# Shaping a nanobody against a phage head-tail connector protein

The target was a phage head-tail connector protein from Bacillales, possibly a single domain of it: MISNEILEDFKRRLRITHSSENEMITSLLEQSYADIQYKCGHFNLDENIRGKELVLERTRYLYHDAIEYFEERFVNQIHSLGIELSVNGSDDNDTSQLQT

The starting binder was a nanobody (VHH): QLQLVESGGGLVQAGGSMRLSCAASGFTNIYQMGWHRQAPGKQRELVAKINSGGTYYDDSVKGRFTISRDNTKNTVYLQMNSLKVEDTAVYYCAAVDLSGGGLYDYWGQGTQVTVSS

The predicted pose of the binder on its target:
């Protein structure tokens, strides 16, 4: 779920002040959030700065019709987020906790 | 080295027409060009943009403004017809450059458009 705050953050980055593209931009943000979570693991946009940055940048590439250039450009950041979420997920989802 | 230079602004009466130009120099692969504007006391807003997928216009200018691009000169134009006092603003050229797989946003210095009643 993309909050209005995230939508407005994206619009500020691109200096978009009109609302005529809000539905389309929200859809692009949703697509990006889903893709980054698929690649890296689950995270909350309001709580993970690296995850939020990747979602916003992926959406910027989508908005400019340039998505084919995103992954190569951000490969290291995607990898780093994946490691972060895997390590934190392992800590948060200790197997003994899940079995109890 | 990388520059966007706007021209064509000035004073015009309401109902009149004006054409803005923006010449881009030093760019290797301009992916998209466009125009934004900023009225006094307001935030900068997108007016029009053009890329290989087509054109986009803000609702407030549809049917009155036309964006076009001459790729051989790396120049974008904004034809403004049926101008209104509320179109008064500084108009900024914007470019999205694709370099080394990265996207980079660039802005011109702006040109003043004043529409008098």
């Amino acid at each position: 779920m993309i909050s209005n705050e995230i939508l407005e953050d994206f619009k500020r980055r691109l200096r978009i002040t009109h609302s005529s593209e809000n539905e389309m931009i929200t859809s692009l943000l949703e697509q990006s959030y889903a893709d980054i979570q698929y690649k890296c693991g689950h995270f909350n946009l309001d709580e993970n700065i690296r995850g939020k940055e990747l979602v916003l940048e992926r959406t910027r590439y989508l908005y400019h019709d340039a998505i084919e250039y995103f992954e190569e450009r951000f490969v290291n950041q995607i990898h780093s987020l994946g490691i972060e979420l895997s390590v934190n997920g392992s800590d948060d989802n200790d197997t003994s906790q899940l079995q109890t | 080295q990388l520059q966007l230079v706007e021209s064509g602004g000035g004073l015009v009466q309401a109902g009149g027409s004006m054409r803005l130009s923006c010449a881009a120099s030093g760019f290797t692969n301009i992916y998209q060009m466009g125009w934004h504007r900023q009225a006094p006391g307001k935030q900068r807003e997108l007016v029009a943009k053009i890329n290989s997928g087509g054109t986009y216009y803000d609702d407030s200018v549809k049917g009155r403004f036309t964006i076009s691009r001459d790729n051989t000169k790396n120049t974008v134009y904004l034809q403004m017809n049926s101008l209104k006092v509320e179109d008064t603003a500084v108009y900024y050229c914007a470019a999205v450059d694709l370099s080394g797989g990265g996207l980079y946003d660039y802005w011109g210095q702006g040109t003043q458009v004043t529409v008098s009643s």

The site comprised a target loop around R15 and T17 and a largely helical stretch from R60 to R73. That stretch offered aromatic surfaces at Y61, H64 and Y69, with charged residues among them. Numbering runs sequentially along each chain and follows no antibody scheme.

Every structure and effect described here was computed by a predictive model, not measured. Each candidate was compared with the parent sequence, meaning the best design up to that point.

## The CDR2 edge and the contacts with H64 and Y69

The first candidate carried D58R, replacing a CDR2 aspartate that only grazed target S20. This substitution weakened the predicted interaction and was dropped. The model could not place the binder reliably, and so slight an original contact did not explain why.

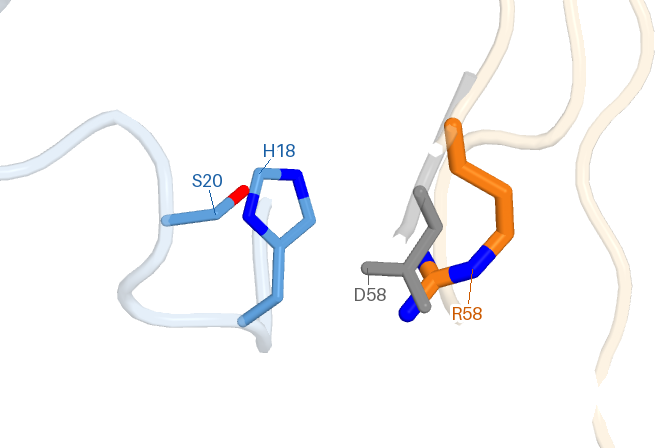
D58R near target H18 and S20, with the old side chain in gray, the new one in orange and target residues in blue. Dashes in these pictures mark polar contacts in a single prediction; a bond that most other predictions lack is treated as absent in the text.

Q32E was tried next, at a CDR1 glutamine that hydrogen-bonded to target H64. Binding fell, according to the model, and no dependable arrangement emerged. Glutamate resembles glutamine in shape but is charged and cannot normally donate a hydrogen bond, which may have mattered in this parent sequence.

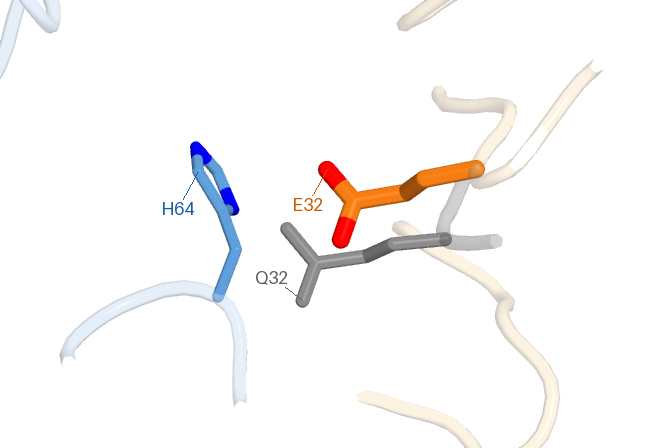
Q32E beside target H64.

L98V shortened a CDR3 leucine that rested against target Y69. With valine in place, predicted binding was weaker than for the parent sequence, and the binder's position became uncertain. Valine perhaps could not reach the ring.

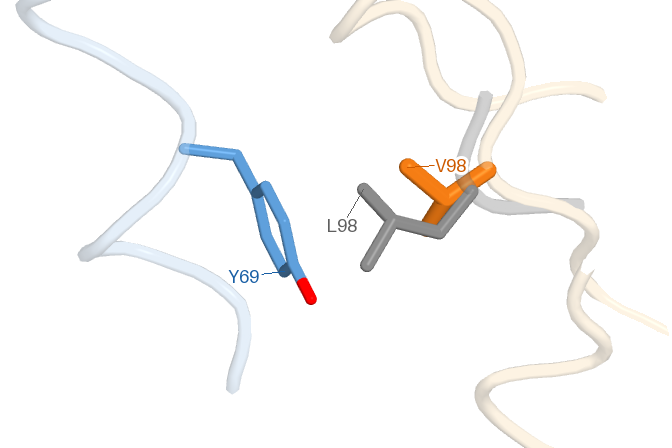
L98V beside target Y69.

L98W put a much larger side chain at the same contact with Y69. It also weakened the modelled interaction and left the complex unresolved. Since neither a smaller nor a larger residue helped, the site seemed to suit leucine's size and shape, and L98 stayed.

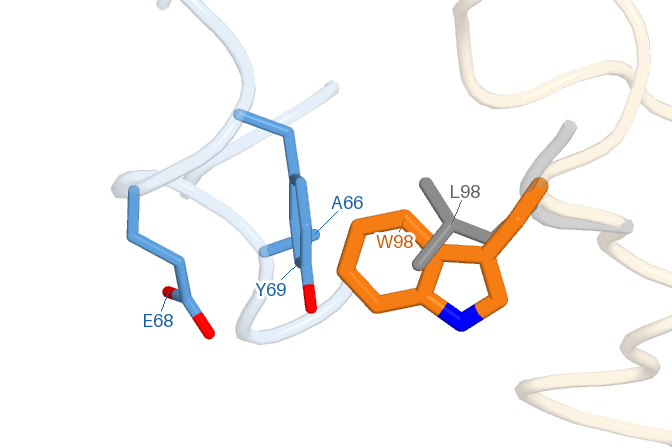
L98W laid onto the earlier pose, with target A66, E68 and Y69.

## CDR3 and its neighbors along the helical face

The next candidate combined G53R, V96I, G101L and G102E. Binder G53, in CDR2, had no consistent partner. In CDR3, V96 lay against target H64, while G101 and G102 brushed target Y61 and R73, with G101 also skimming Y69. Modelled binding rose, and all four substitutions entered the parent sequence.

R53 now lay against target D65, hydrogen-bonded to its backbone and formed a salt bridge with E68. I96 kept the H64 contact. L101 covered target Y69, E72 and R73 and made a backbone hydrogen bond to Y61, while E102 paired with the positive charge of R73. Giving side chains to former glycines plausibly filled unused space, although this candidate could not apportion the credit.

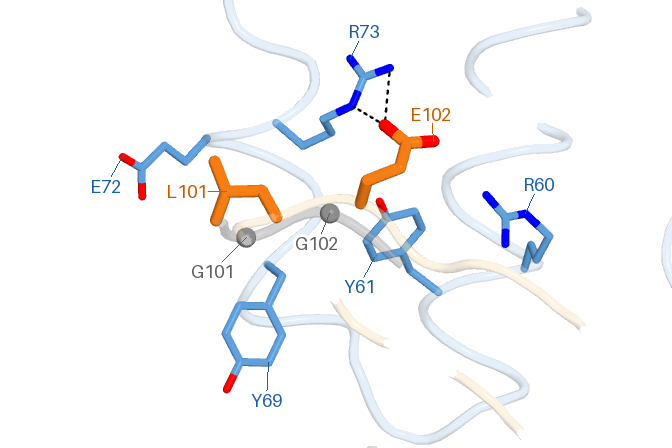
G101L and G102E with target R60, Y61, Y69, E72 and R73.

Q32E, L101G, L103F and D105K were then made together. Binder Q32 now only grazed target H64, and D105 lightly touched R15, R60 and H64. L101 held the contacts just described. L103 nestled against target Y61, H64 and A66, with backbone hydrogen bonds to R60 and Y61. With these substitutions, predicted binding was far weaker than for the parent sequence, and no trustworthy complex formed. Disturbing both leucines was a plausible cause, but none of the changes was isolated.

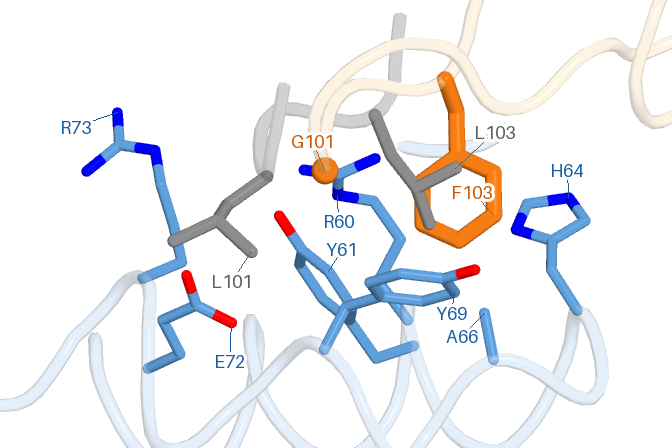
L103F and L101G with target R60, Y61, H64, A66, Y69, E72 and R73.

L103I altered only the leucine lying against target Y61, H64 and A66. It greatly weakened the predicted interaction, leaving the binder without a settled position. Isoleucine is as large and hydrophobic as leucine but branches nearer the backbone, so the fit probably depended on exact shape.

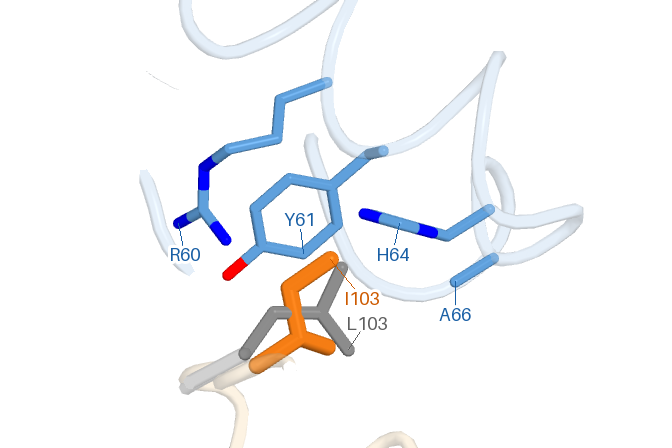
L103I with target R60, Y61, H64 and A66.

Another candidate joined Q32N, R53G, I96L and L103R. The original Q32, I96 and L103 all met target H64 to some degree, while R53 engaged D65 and E68. Binding dropped sharply in the model, which found no convincing placement. Putting a charge into L103's snug site and removing R53 could each have contributed.

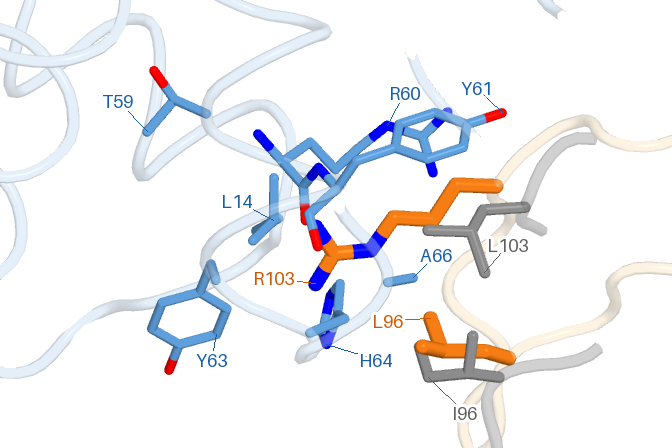
L103R and I96L laid onto the earlier pose, with target residues including R60, Y61, Y63 and H64.

N29S, Q32E, Y56R and Y104Q changed more peripheral positions. Binder N29 and Y104 had no stable contacts, Q32 skimmed target H64, and Y56 skimmed D65. With this set in place, computed binding was weaker than for the parent sequence, which was retained. S29 and R56 found no lasting partner, Q104 brushed target R60, and E32 sat near target D65. Repulsion between those acids was one possible cause.

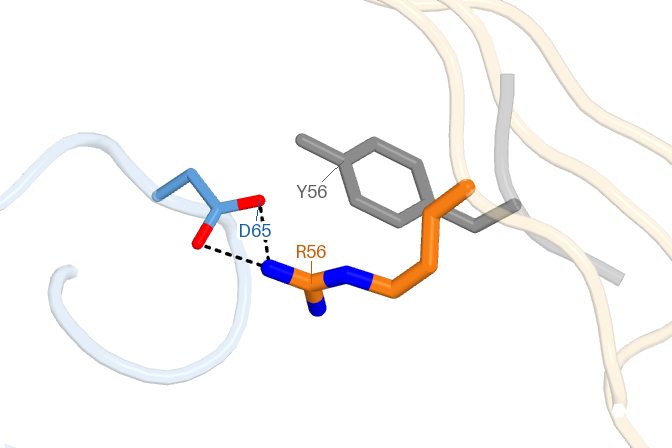
Y56R near target D65.

L101D placed an acid where leucine had covered target Y69, E72 and R73. The substitution weakened the predicted interaction. Aspartate kept those contacts and the backbone bond to Y61, and even added a hydrogen bond to the backbone of R73. However, it brought a negative charge close to E72 and offered less nonpolar surface, which probably outweighed the gain.

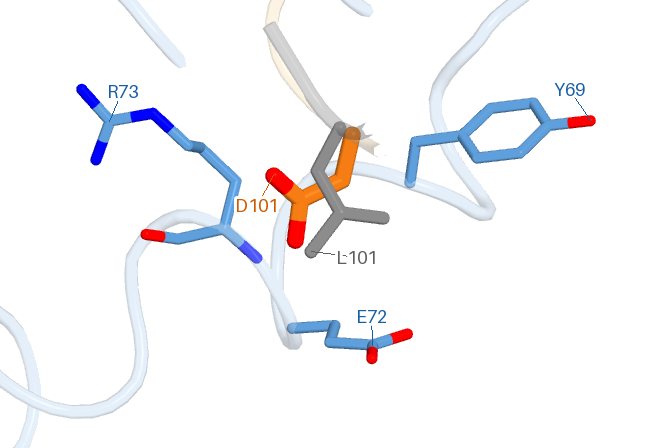
L101D with target Y69, E72 and R73.

L101F was tried on the same patch, and modelled binding fell again. Phenylalanine touched the same target residues as leucine, so the contacts alone did not explain the loss. Together with the aspartate result, it suggested a preference for a flexible aliphatic side chain, and L101 was kept.

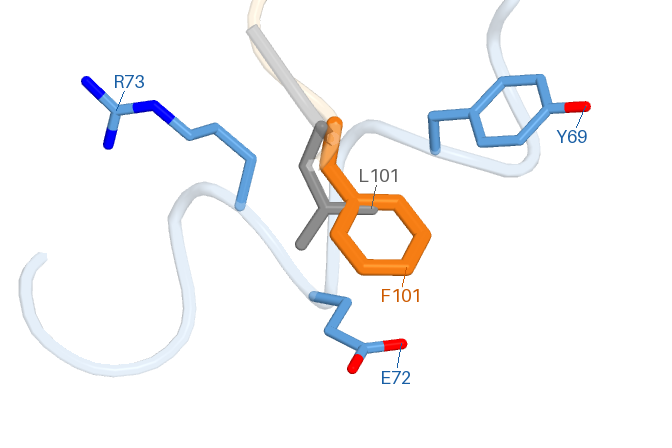
L101F with target Y69, E72 and R73.

## The binder loops around Y63, H64 and D65

R53G, made alone, removed the arginine that engaged target D65 and E68. With glycine restored, predicted binding was far weaker than for the parent sequence, and the binder could no longer be placed with confidence. This reversion isolated R53 as important, probably as an anchor for CDR2.

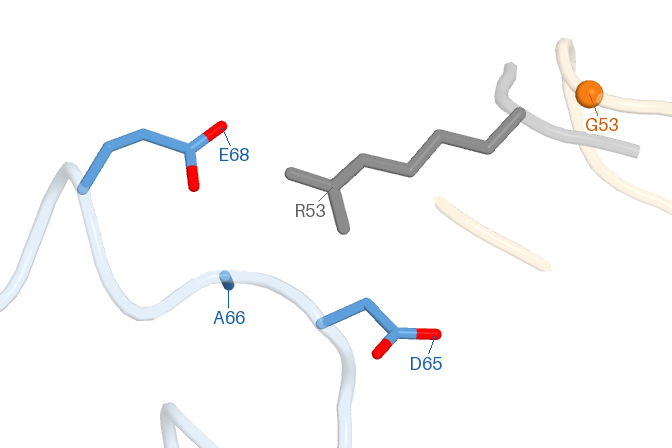
R53G with target D65, A66 and E68.

Q32E was then made alone in the current parent sequence, where glutamine only grazed target H64. This time it strengthened the predicted interaction and was carried forward. E32 merely brushed target Y63 and H64, while framework residue H36 gained a contact with target R15. The local contacts did not explain the gain well. One reading was that the substitution had disrupted a hydrogen bond in the starting design, whereas here that bond was already absent and the binder could settle differently.

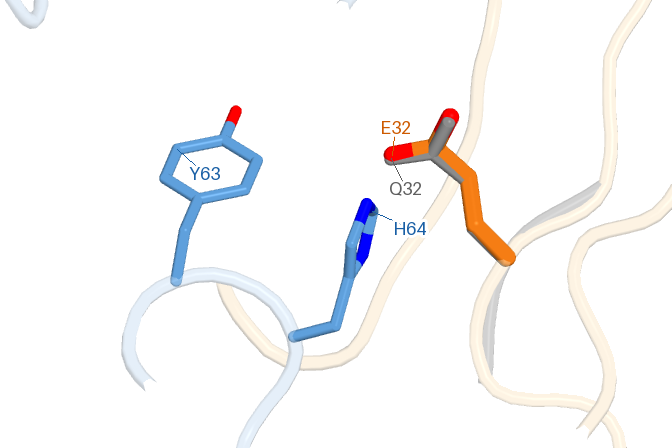
Q32E with target Y63 and H64, the old binder laid onto the new pose.

Y31W was tried at the neighboring CDR1 tyrosine, which leaned on target A66. Binding held about steady in the model, and the parent sequence stayed. The binder shifted, with W31 lying against target D65, A66 and Y69 and hydrogen-bonding to the backbone of H64. Binder E32, K49 and N51 gained hydrogen bonds, but the H36 contact with R15 disappeared, as did earlier bonds from K49 and R53 to target Y63. The gains and losses apparently cancelled.

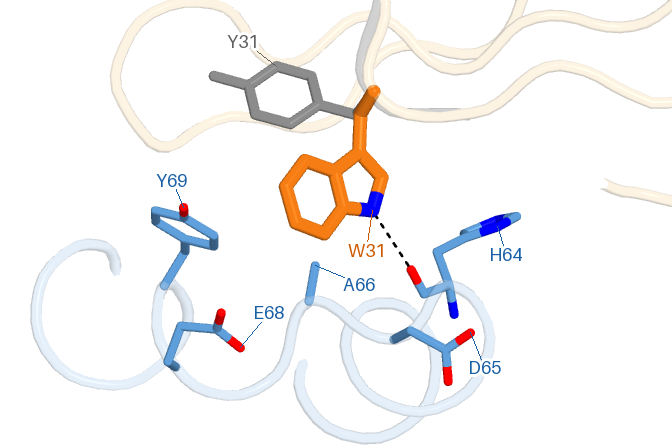
Y31W with target H64, D65, A66, E68 and Y69, the old binder laid onto the new pose.

Y31R exchanged the same tyrosine at A66 for a long, positive side chain. With arginine in place, predicted binding was far stronger, and this candidate became the parent sequence. R31 lay along target H64 and hydrogen-bonded to the backbone of D65, although binder L103 lost its backbone bond to Y61. Arginine's reach, and its charge near target D65 and binder E32, may have suited this spot better than either aromatic residue.

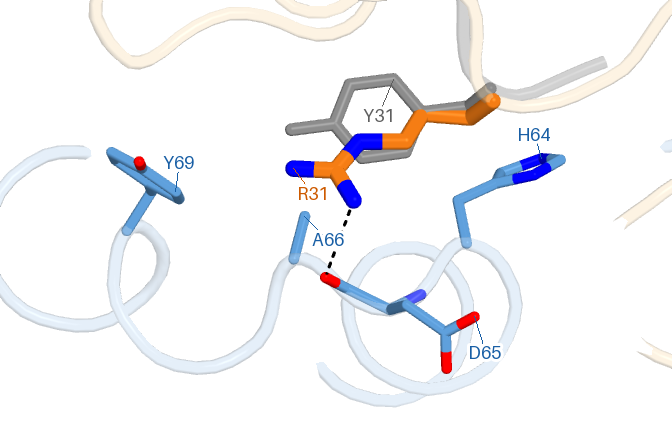
Y31R with target H64, D65, A66 and Y69.

## The flanks at R73 and E21

N29F, L101E, E102P and L103F came together. Binder N29 had no regular partner, L101 covered target Y69, E72 and R73, E102 paired with R73, and L103 lay against R60, Y61 and H64. The combination greatly weakened the predicted interaction and gave no reliable structure. An acid near E72, a lost salt bridge, a backbone constrained by proline and extra bulk at position 103 were all possible causes.

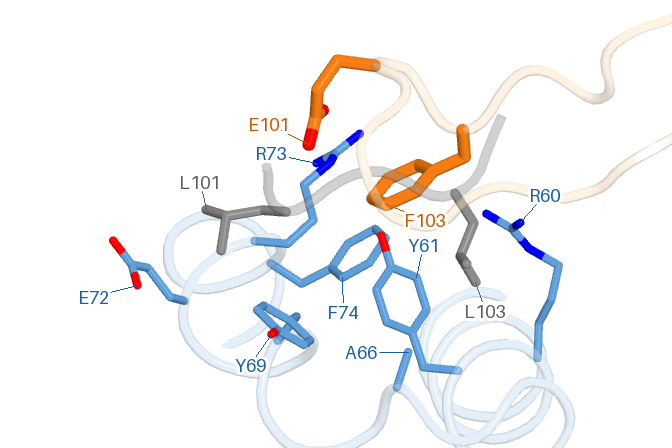
L103F and L101E laid onto the earlier pose, with target residues including R60, Y61, Y69, E72 and R73.

R53V replaced an arginine whose partners had changed. It now formed a salt bridge with target E21, lay against M24 and Y63, and hydrogen-bonded to the backbone of Y63. Modelled binding dropped steeply, and the substitution was discarded. Valine made no lasting contact, and the links from binder E32, Y56 and D58 to target H64, E21 and T17, respectively, were also lost. Like glycine, valine lacked the reach and charge that seemed to hold this side of the interface together.

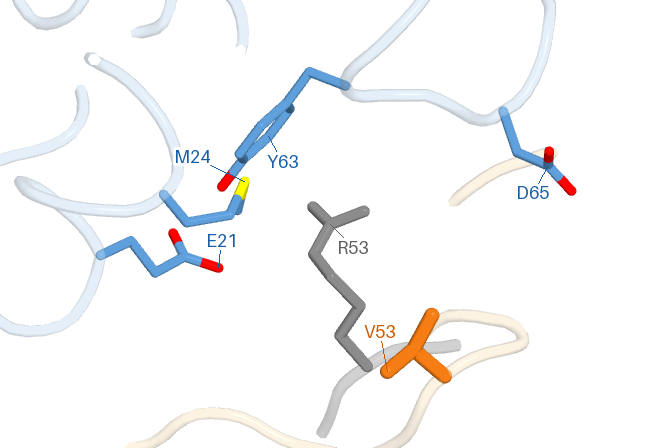
R53V with target E21, M24, Y63 and D65.

## The whole interface

The best design carried Y31R, Q32E, G53R, V96I, G101L and G102E. Its interface was modelled with confidence, and it was predicted to bind far more strongly than the starting nanobody.

Its sequence was: QLQLVESGGGLVQAGGSMRLSCAASGFTNIREMGWHRQAPGKQRELVAKINSRGTYYDDSVKGRFTISRDNTKNTVYLQMNSLKVEDTAVYYCAAIDLSGLELYDYWGQGTQVTVSS

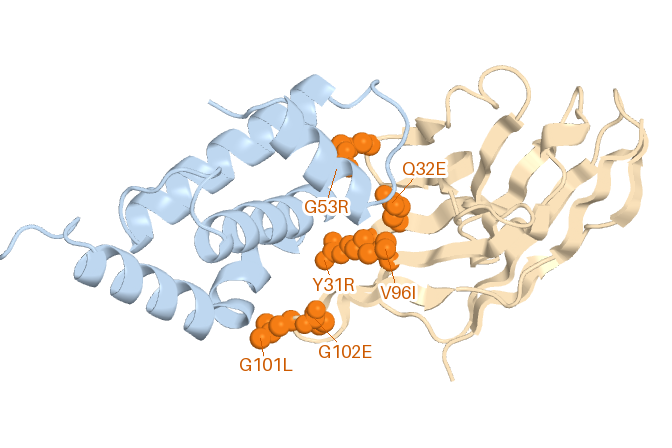
The final complex, with the target in pale blue, the binder in pale orange and side chains that differ from the start as orange spheres.

The predictions favored a binder that covered the target's aromatic face with aliphatic CDR3 side chains: L98 on A66 and Y69, L101 across Y69, E72 and R73, and L103 against R60, Y61 and H64. Binder I96 on H64 and the acidic E102 opposite R73 accompanied these, though neither was tested alone.

Around that core, the predictions favored long, positive side chains, with R31 reaching target H64 and D65 and R53 reaching E21 and Y63. Glutamate at position 32 helped only in a suitable background. Binder K49, Y56 and D58 supplied polar contacts to target E21 or T17, while H36, D105 and W107 met target R15.

The changes to avoid, according to the model, were shortening R53, resizing L98, placing an acid or an aromatic ring at position 101, reversing the charge at position 58, and altering even the branching of L103.